Side-chain changes in a nanobody against a bacterial DNA base-flipping protein

Target, the DNA base-flipping protein: MSDATFPQRVWQIVAAIPEGCVTTYGEVAQLAGSPRAARQVGGVLKRLPEGSQLPWHRVVNRYGAISLTGPGLQRQRQALLAEGVMVSGDGVVDLARYRWRP

Starting nanobody: QVQLQESGGGLVQAGGSLRLSCTTSGRTSSLAVGSWFRQAPGEEREFVGAILWRSGNTYYADSVKGRFTISRDNAKNTFYLQMNSLKTEDTAVYYCAAITISSEGGRPKASYYWGQGTQVTVSS

The two are predicted to dock like this:
């Protein structure tokens, strides 16, 4: 009996992030059992198929900033705004206010 | 501390439908996500879909989107995988899975649980 792979663990953790909250790539990596793998979390989320319903938009960097640029930044920002998460024009979320505390 | 048991597997013709159940028991108050995975012979275990326990929101792999639906019965500690328009490629052992998330020393911790699996065979 094998455990879920790292990408599968990432998917399950990201699915658990509540609407109106955000977390960081590093926190997802920690919850997925590989606390030093924040960049790998980013890779997993970038490889999600188009149209994925996983709430990848709730994951930001350690500064609370959206890592995407251009149209991608706008899409993630709008998804967060629709959930009541305040996001600056530069794509920054106040982690003290919106950080997921499970 | 959480136990999962799948049921509902079996043999079905292509184009047919089947519903799998995953019954959860034990210390279920911190359940966060229920998930379905599957594994065909010689293949890696593959994500099928998930349901958020509190909100009921669902997520699906591309290969099953539009054909499979995950739901939860509010009155039971059970979630389901409804499989429609089945193809021979859907033949696999299906596993339900769950994660719990709780605080430990001020930091969140996730625990991962698996069922024993149920065989689904889709014949042509």
């Amino acid at each position: 009996m094998s455990d879920a792979t790292f990408p599968q663990r990432v998917w399950q953790i990201v699915a658990a992030i509540p609407e109106g909250c955000v977390t960081t790539y590093g926190e997802v990596a920690q919850l997925a059992g590989s606390p030093r793998a924040a960049r790998q979390v980013g890779g997993v989320l970038k490889r999600l198929p188009e149209g994925s319903q996983l709430p990848w938009h709730r994951v930001v960097n350690r500064y609370g900033a959206i890592s995407l640029t251009g149209p991608g930044l706008q899409r993630q920002r709008q998804a967060l705004l629709a959930e009541g998460v305040m996001v600056s024009g530069d794509g920054v979320v106040d982690l003290a206010r919106y950080r997921w505390r499970p | 501390q959480v136990q999962l048991q799948e049921s509902g597997g079996g043999l079905v013709q292509a184009g047919g439908s089947l519903r799998l159940s995953c019954t959860t028991s034990g210390r279920t108050s911190s359940l966060a996500v229920g998930s379905w995975f599957r594994q065909a012979p010689g293949e890696e275990r593959e994500f099928v879909g998930a349901i958020l326990w509190r909100s009921g929101n669902t997520y699906y792999a591309d290969s099953v989107k539009g054909r499979f639906t995950i739901s939860r019965d509010n009155a039971k500690n059970t979630f389901y995988l409804q499989m429609n328009s089945l193809k021979t490629e859907d033949t696999a052992v299906y596993y339900c899975a769950a994660i719990t998330i709780s605080s430990e020393g001020g930091r969140p911790k996730a625990s991962y649980y698996w069922g024993q699996g149920t065989q689904v065979t889709v014949s042509s």

The site centred on a target helix carrying Q8, R9, W11, Q12, I13, A15 and A16. The nanobody covered it with V33 and S35 from CDR1, L52 and Y59 from CDR2, I99 and Y112 from CDR3, and framework F37 and F47. CDR3 also reached target L31, W100 and P102, while binder Y59 lay against the target's Q53 to P55 loop.

Numbering runs sequentially along each chain, not by an antibody scheme, and every change was made in the nanobody. All structures, and all verdicts on whether binding rose, fell or held, were computed rather than measured. Each round was compared with the current lead, initially the starting sequence.

1. R107Y/Y112M changed two CDR3 residues: R107 grazed target Q30, while Y112 rested on target R9 and hydrogen-bonded to the L31 backbone. The predicted effect on binding was a decrease. The variant could not be placed reliably, and this round alone could not separate the two changes.

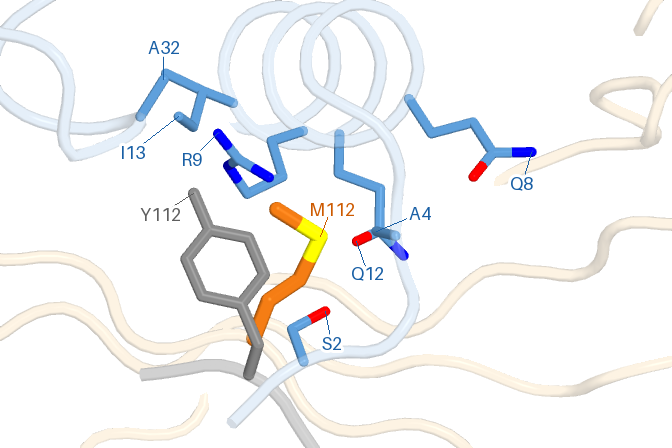
Y112M near target R9, Q12 and I13, with the old side chain in gray, the new one in orange and target residues in blue. Here and below, any dashes link polar atoms that lie close in one sampled model; only those that persist from model to model count as bonds in the text.

2. Y112Q put a flexible amide in place of the ring that met target R9 and L31. Following this change, the modelled complex showed impaired binding. Its geometry was uncertain, but glutamine, though able to hydrogen-bond, probably could not replace the ring's broad packing surface.

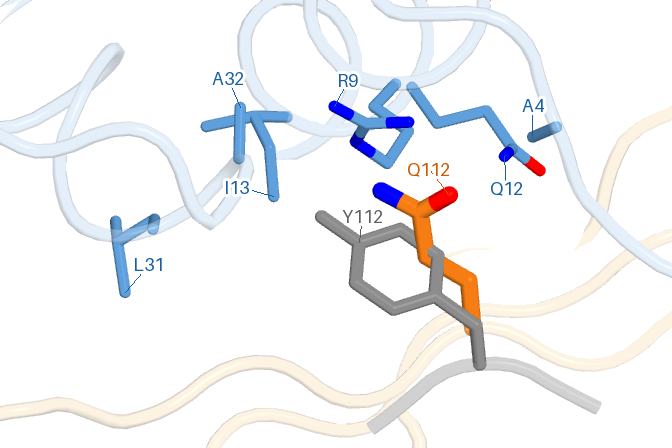
Y112Q beside target R9, Q12, I13 and L31.

3. Y112L tried an aliphatic side chain at the same contact with target R9 and L31. Per the model, it probably lowered affinity. No dependable structure emerged, though the result suggested that hydrophobicity alone was not enough here.

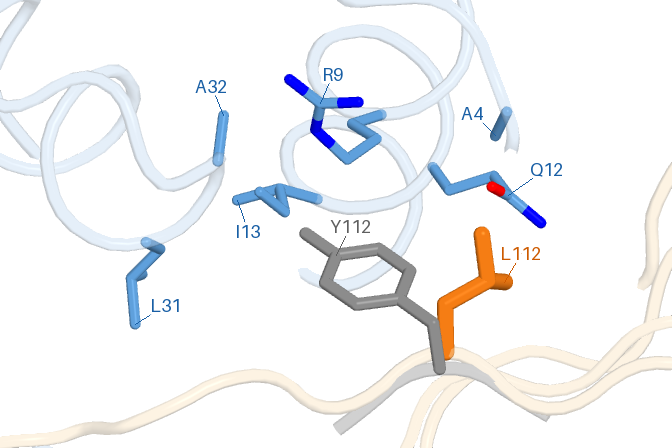
Y112L with target A4, R9, I13 and L31.

4. L52F enlarged a CDR2 residue that sat against target A15 and A16. The predicted outlook for binding was negative. The new contacts were unclear, but alanines leave a neighbour close to the helix backbone, where a rigid ring may have lacked room.

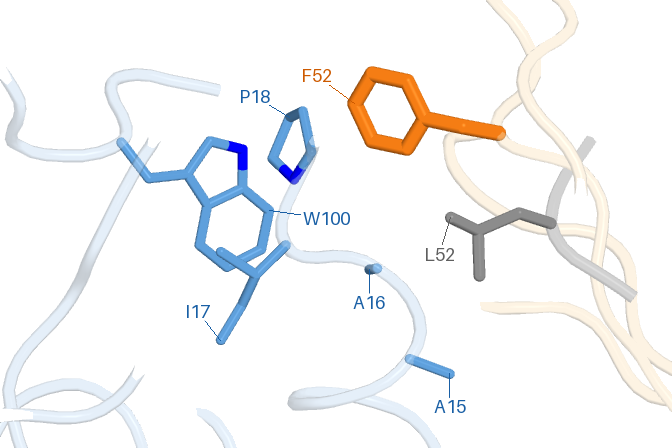
L52F near target A15, A16 and I17.

5. V33W/L52K altered two residues that shared target A15 and A16. In the screen, the pair was predicted to weaken binding, and it gave no trustworthy pose. Either a bulky indole or a charge could have suited this small nonpolar patch poorly.

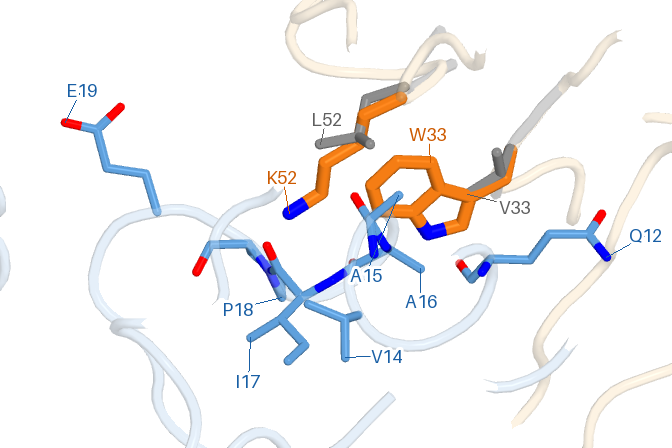
V33W/L52K laid onto the earlier design's pose, by target Q12, A15 and A16.

6. Y112F kept the ring that lay on target R9 and removed the hydroxyl available to the L31 backbone. Once it was made, the modelled interaction strengthened, and this variant became the current lead. F112 gave up the hydrogen bond but contacted target R9, Q12 and I13. Elsewhere, binder L52 eased off target A16, and binder P108 off target L31. The ring was probably freer to settle against the helix, which could outweigh a hydrogen bond.

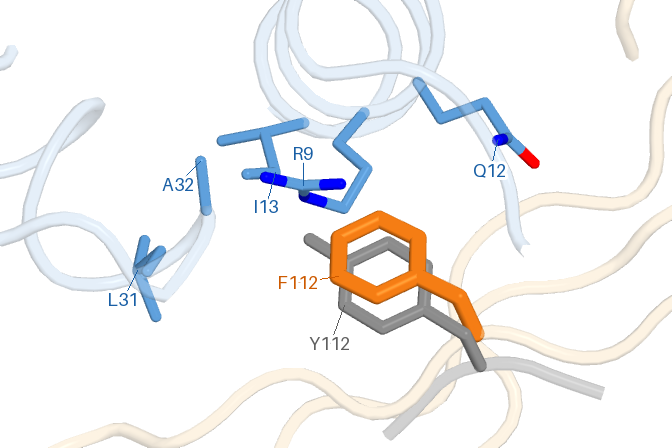
Y112F among target R9, Q12, I13 and L31.

7. F112D swapped the ring on target R9, Q12 and I13 for a short acid. The computed change in binding was a large decrease. No reliable pose was found; any attraction to R9 apparently failed to repay the lost packing and the cost of burying a charge.

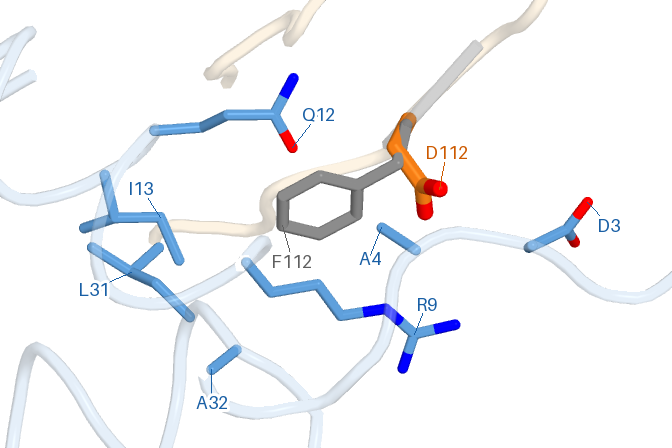
F112D near target R9, Q12 and I13.

8. I99L/S103Y changed CDR3 where I99 pressed on target Q12 and I13 and S103 brushed target P102. Following these changes, the complex showed greatly improved predicted binding, and both were carried forward. L99 kept the same partners, Y103 hydrogen-bonded to the target P102 backbone, and binder P108 regained target L31. Leucine may have fitted the helix better, and tyrosine's reach may have secured the target's C-terminus, but neither was tested alone.

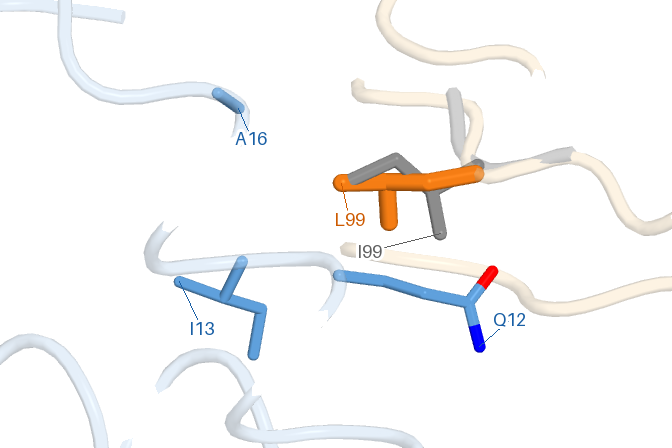
I99L against target Q12, I13 and A16.

9. S35Y put a large ring in CDR1, where serine by now only skimmed target Q12. According to the model, it probably lowered affinity sharply. The variant had no clear binding pose, plausibly because tyrosine could not fit so near the helix.

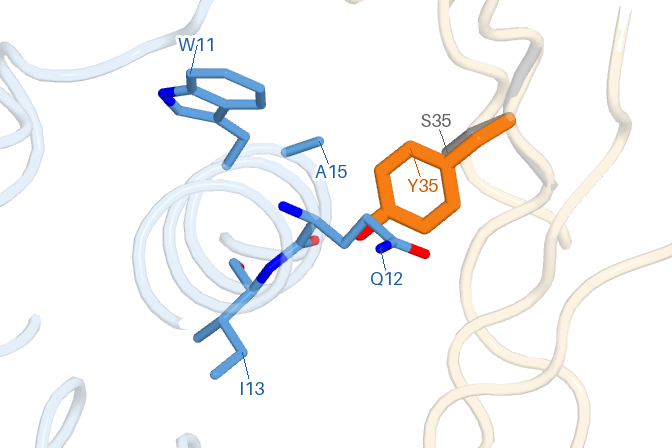
S35Y laid onto the earlier design's pose, near target W11, Q12 and A15.

10. R107H/F112Y replaced the arginine grazing target Q30 and returned the hydroxyl to the ring on target R9, Q12 and I13. The computed binding outlook was unfavorable. H107 made no lasting contact, while Y112 recovered the hydrogen bond to target L31 but lost Q12. That agreed with round 6, although H107 may have contributed.

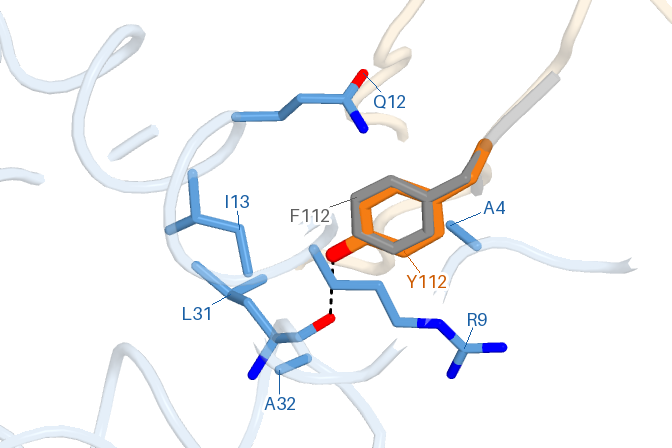
F112Y with target R9, Q12, I13 and L31.

11. L99Y enlarged the side chain seated on target Q12 and I13. It was predicted to weaken binding greatly. With no credible pose to inspect, crowding by the longer, polar-tipped ring was only a likely explanation.

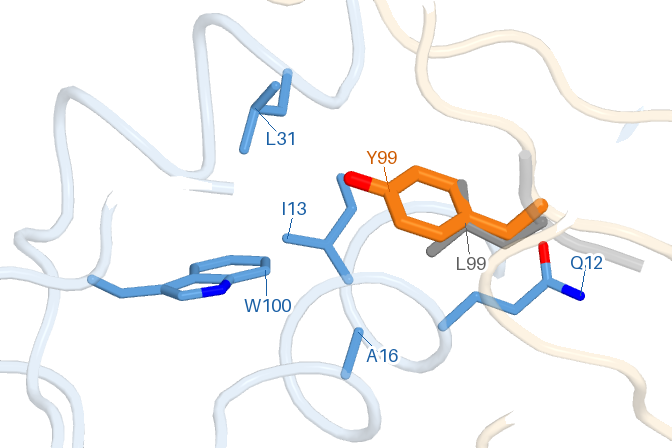
L99Y near target Q12, I13, L31 and W100.

12. S35G removed the side chain lightly touching target Q12. Once it was gone, the modelled interaction was severely undermined. G35 had no stable target contact, but so small a loss hardly explained the drop. Serine may also have supported the nanobody's local structure, which glycine could loosen.

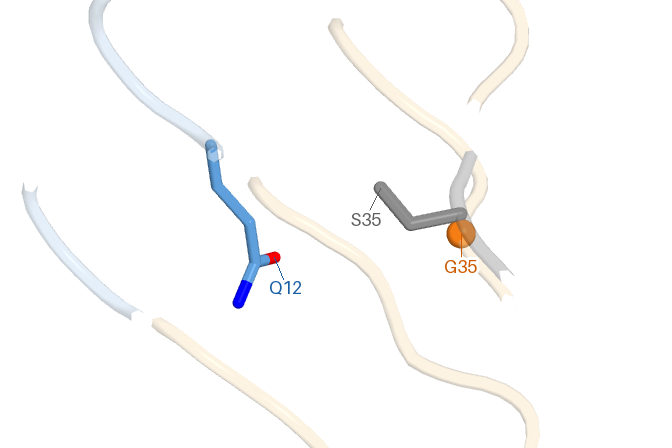
S35G beside target Q12.

13. L52V shortened a residue that now only brushed target A15 and A16. Per the model, it probably boosted affinity, and the variant became the current lead. V52 just reached A15, while binder Y59 gained contact with target L54. A compact side chain may have let CDR2 seat better, consistent with the poorer predictions for larger residues here.

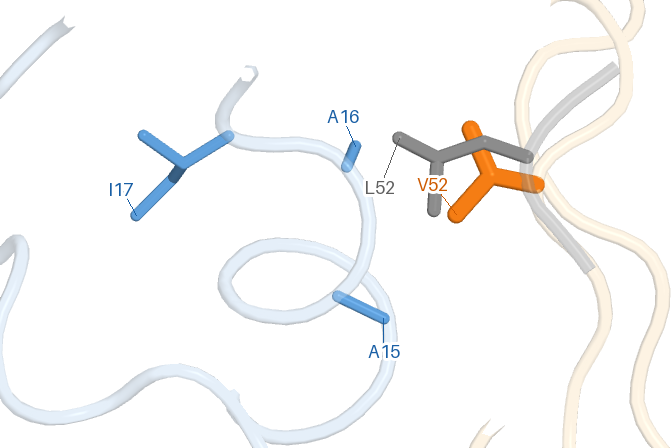
L52V by target A15, A16 and I17.

14. F112T put a small polar residue in place of the ring covering target R9, Q12 and I13. The predicted outlook for binding was strongly negative. T112 touched target A4 and hydrogen-bonded to Q12, while binder A110 gained contact with target I13 and a backbone-to-backbone hydrogen bond with L31. These additions apparently could not substitute for aromatic packing.

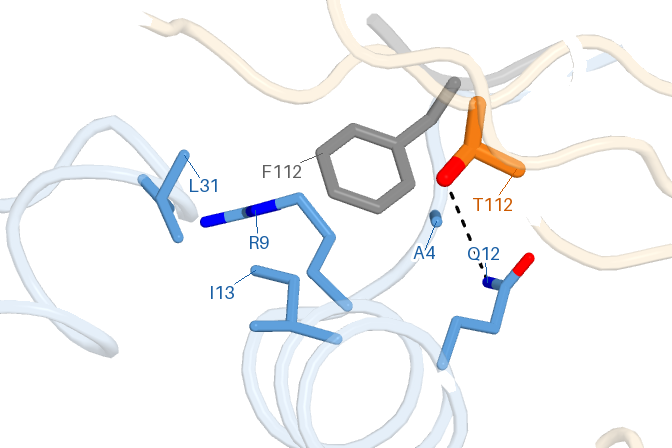
F112T with target A4, R9, Q12 and I13.

15. V33W/F112L enlarged the valine on target A15 and A16 and replaced the ring on target R9, Q12 and I13. The screen predicted much weaker binding, with no dependable pose. Leucine at 112 had already fared poorly alone, so tryptophan's share remained unknown.

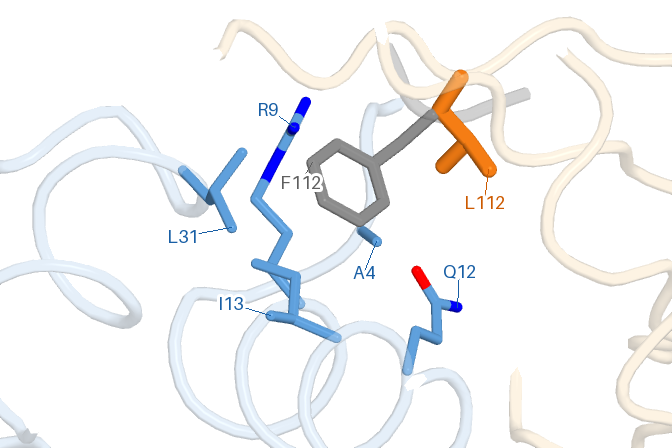
F112L near target R9, Q12 and I13.

16. N57R/S111E added charges in CDR2 and CDR3, at positions without persistent target contact. Once they were in, the predicted interaction stayed about as it was, and the current lead was retained. Neither new residue engaged the target, so both charges probably remained in solvent.

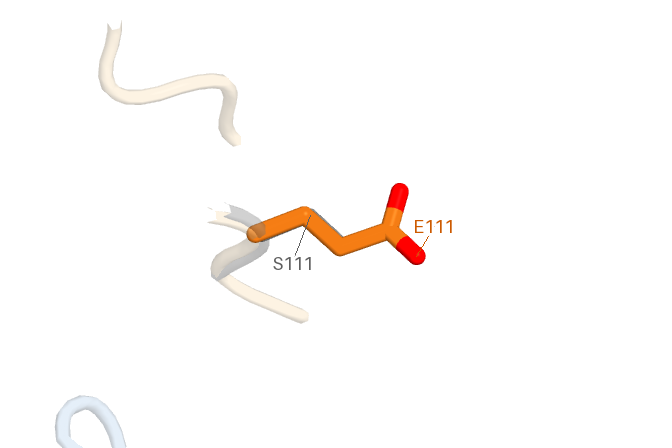
S111E, with no target residue close enough to be drawn.

17. S35R put a long cation where serine skimmed target Q12. The predicted effect on binding was a steep decrease. R35 lay against Q12 and hydrogen-bonded to it, but the pose shifted. Binder R45 and W114 picked up target M1, and binder V52 closed on target A15, while binder V33 lost A15 and binder F37 and F47 lost target W11. Making room for arginine probably cost more central packing than the new contacts repaid.

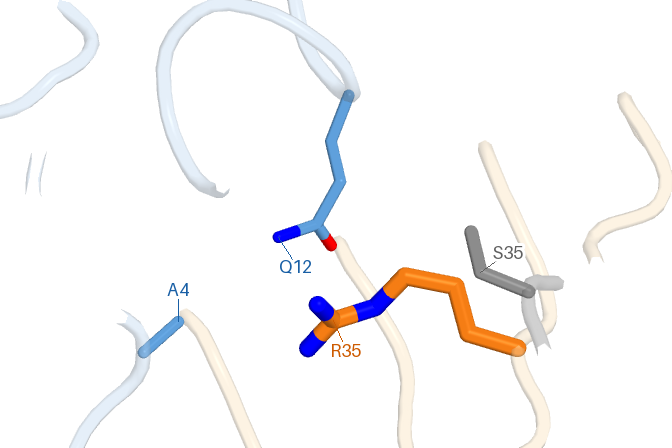
S35R with target A4 and Q12.

18. L99S/Y103E replaced the leucine on target Q12 and I13 and the tyrosine that rested on target P102 and hydrogen-bonded to its backbone. Following this pair, the modelled complex showed badly impaired binding. S99 kept only Q12, and E103 made no sustained contact. Lost nonpolar packing was a likely cause, and glutamate may have been repelled by the target's terminal carboxylate, but the two changes were not separated.

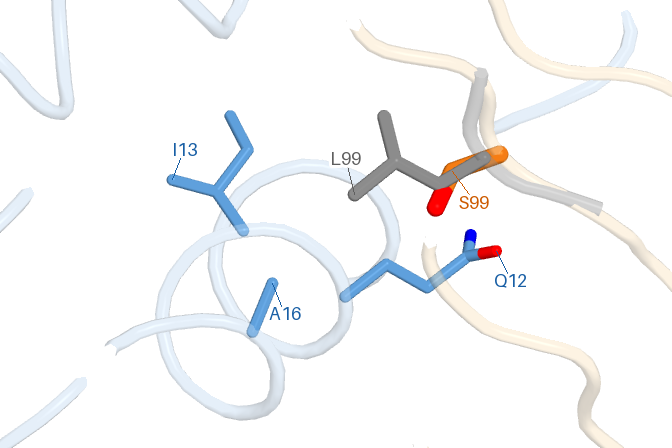
L99S near target Q12, I13 and A16.

The best design overall came from round 13. It carried L52V/I99L/S103Y/Y112F, had a confidently modelled interface, and was predicted to bind far better than the start.

Final nanobody: QVQLQESGGGLVQAGGSLRLSCTTSGRTSSLAVGSWFRQAPGEEREFVGAIVWRSGNTYYADSVKGRFTISRDNAKNTFYLQMNSLKTEDTAVYYCAALTISYEGGRPKASFYWGQGTQVTVSS

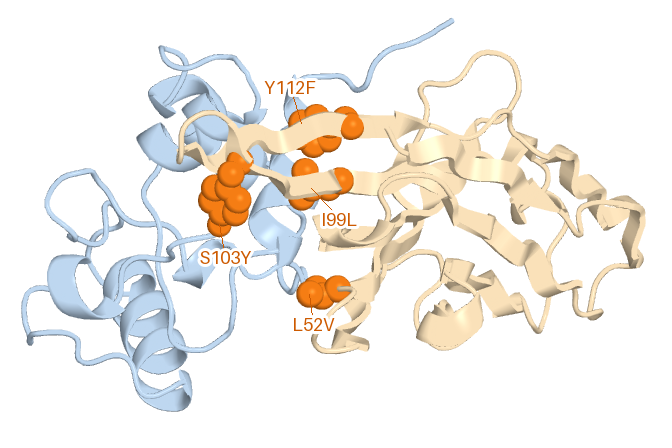
The whole final complex, with the target in pale blue, the binder in pale orange and the side chains that differ from the start as orange spheres.

For this target, the predictions favored closely fitted, mostly nonpolar cover for the helix running through Q8 to A16. Binder position 112 did best with phenylalanine across target R9, Q12 and I13, ahead of tyrosine and every nonaromatic residue tried. Binder L99 on target Q12 and I13 and binder Y103 on target P102 were favored as a pair. Near target A15 and A16, the best design had compact valines at 33 and 52, and serine at 35 beat both larger and smaller replacements.

Several unvaried binder residues completed the modelled interface: F37 and F47 on target W11, Y59, Y60 and K65 around target Q53, I101, P108 and A110 across target L31, W100 and P102, and W114 near the target's N-terminus.

The predictions argued against extra bulk at binder 35, 52 and 99, glycine at 35, and any loss of the ring at 112. Tryptophan at 33 and the S99/E103 combination also looked unfavorable, though only from paired changes. Added charges were tolerated at 57 and 111, away from the contacts. Above all, the predictions did not favor gaining a hydrogen bond at the expense of packing against the helix.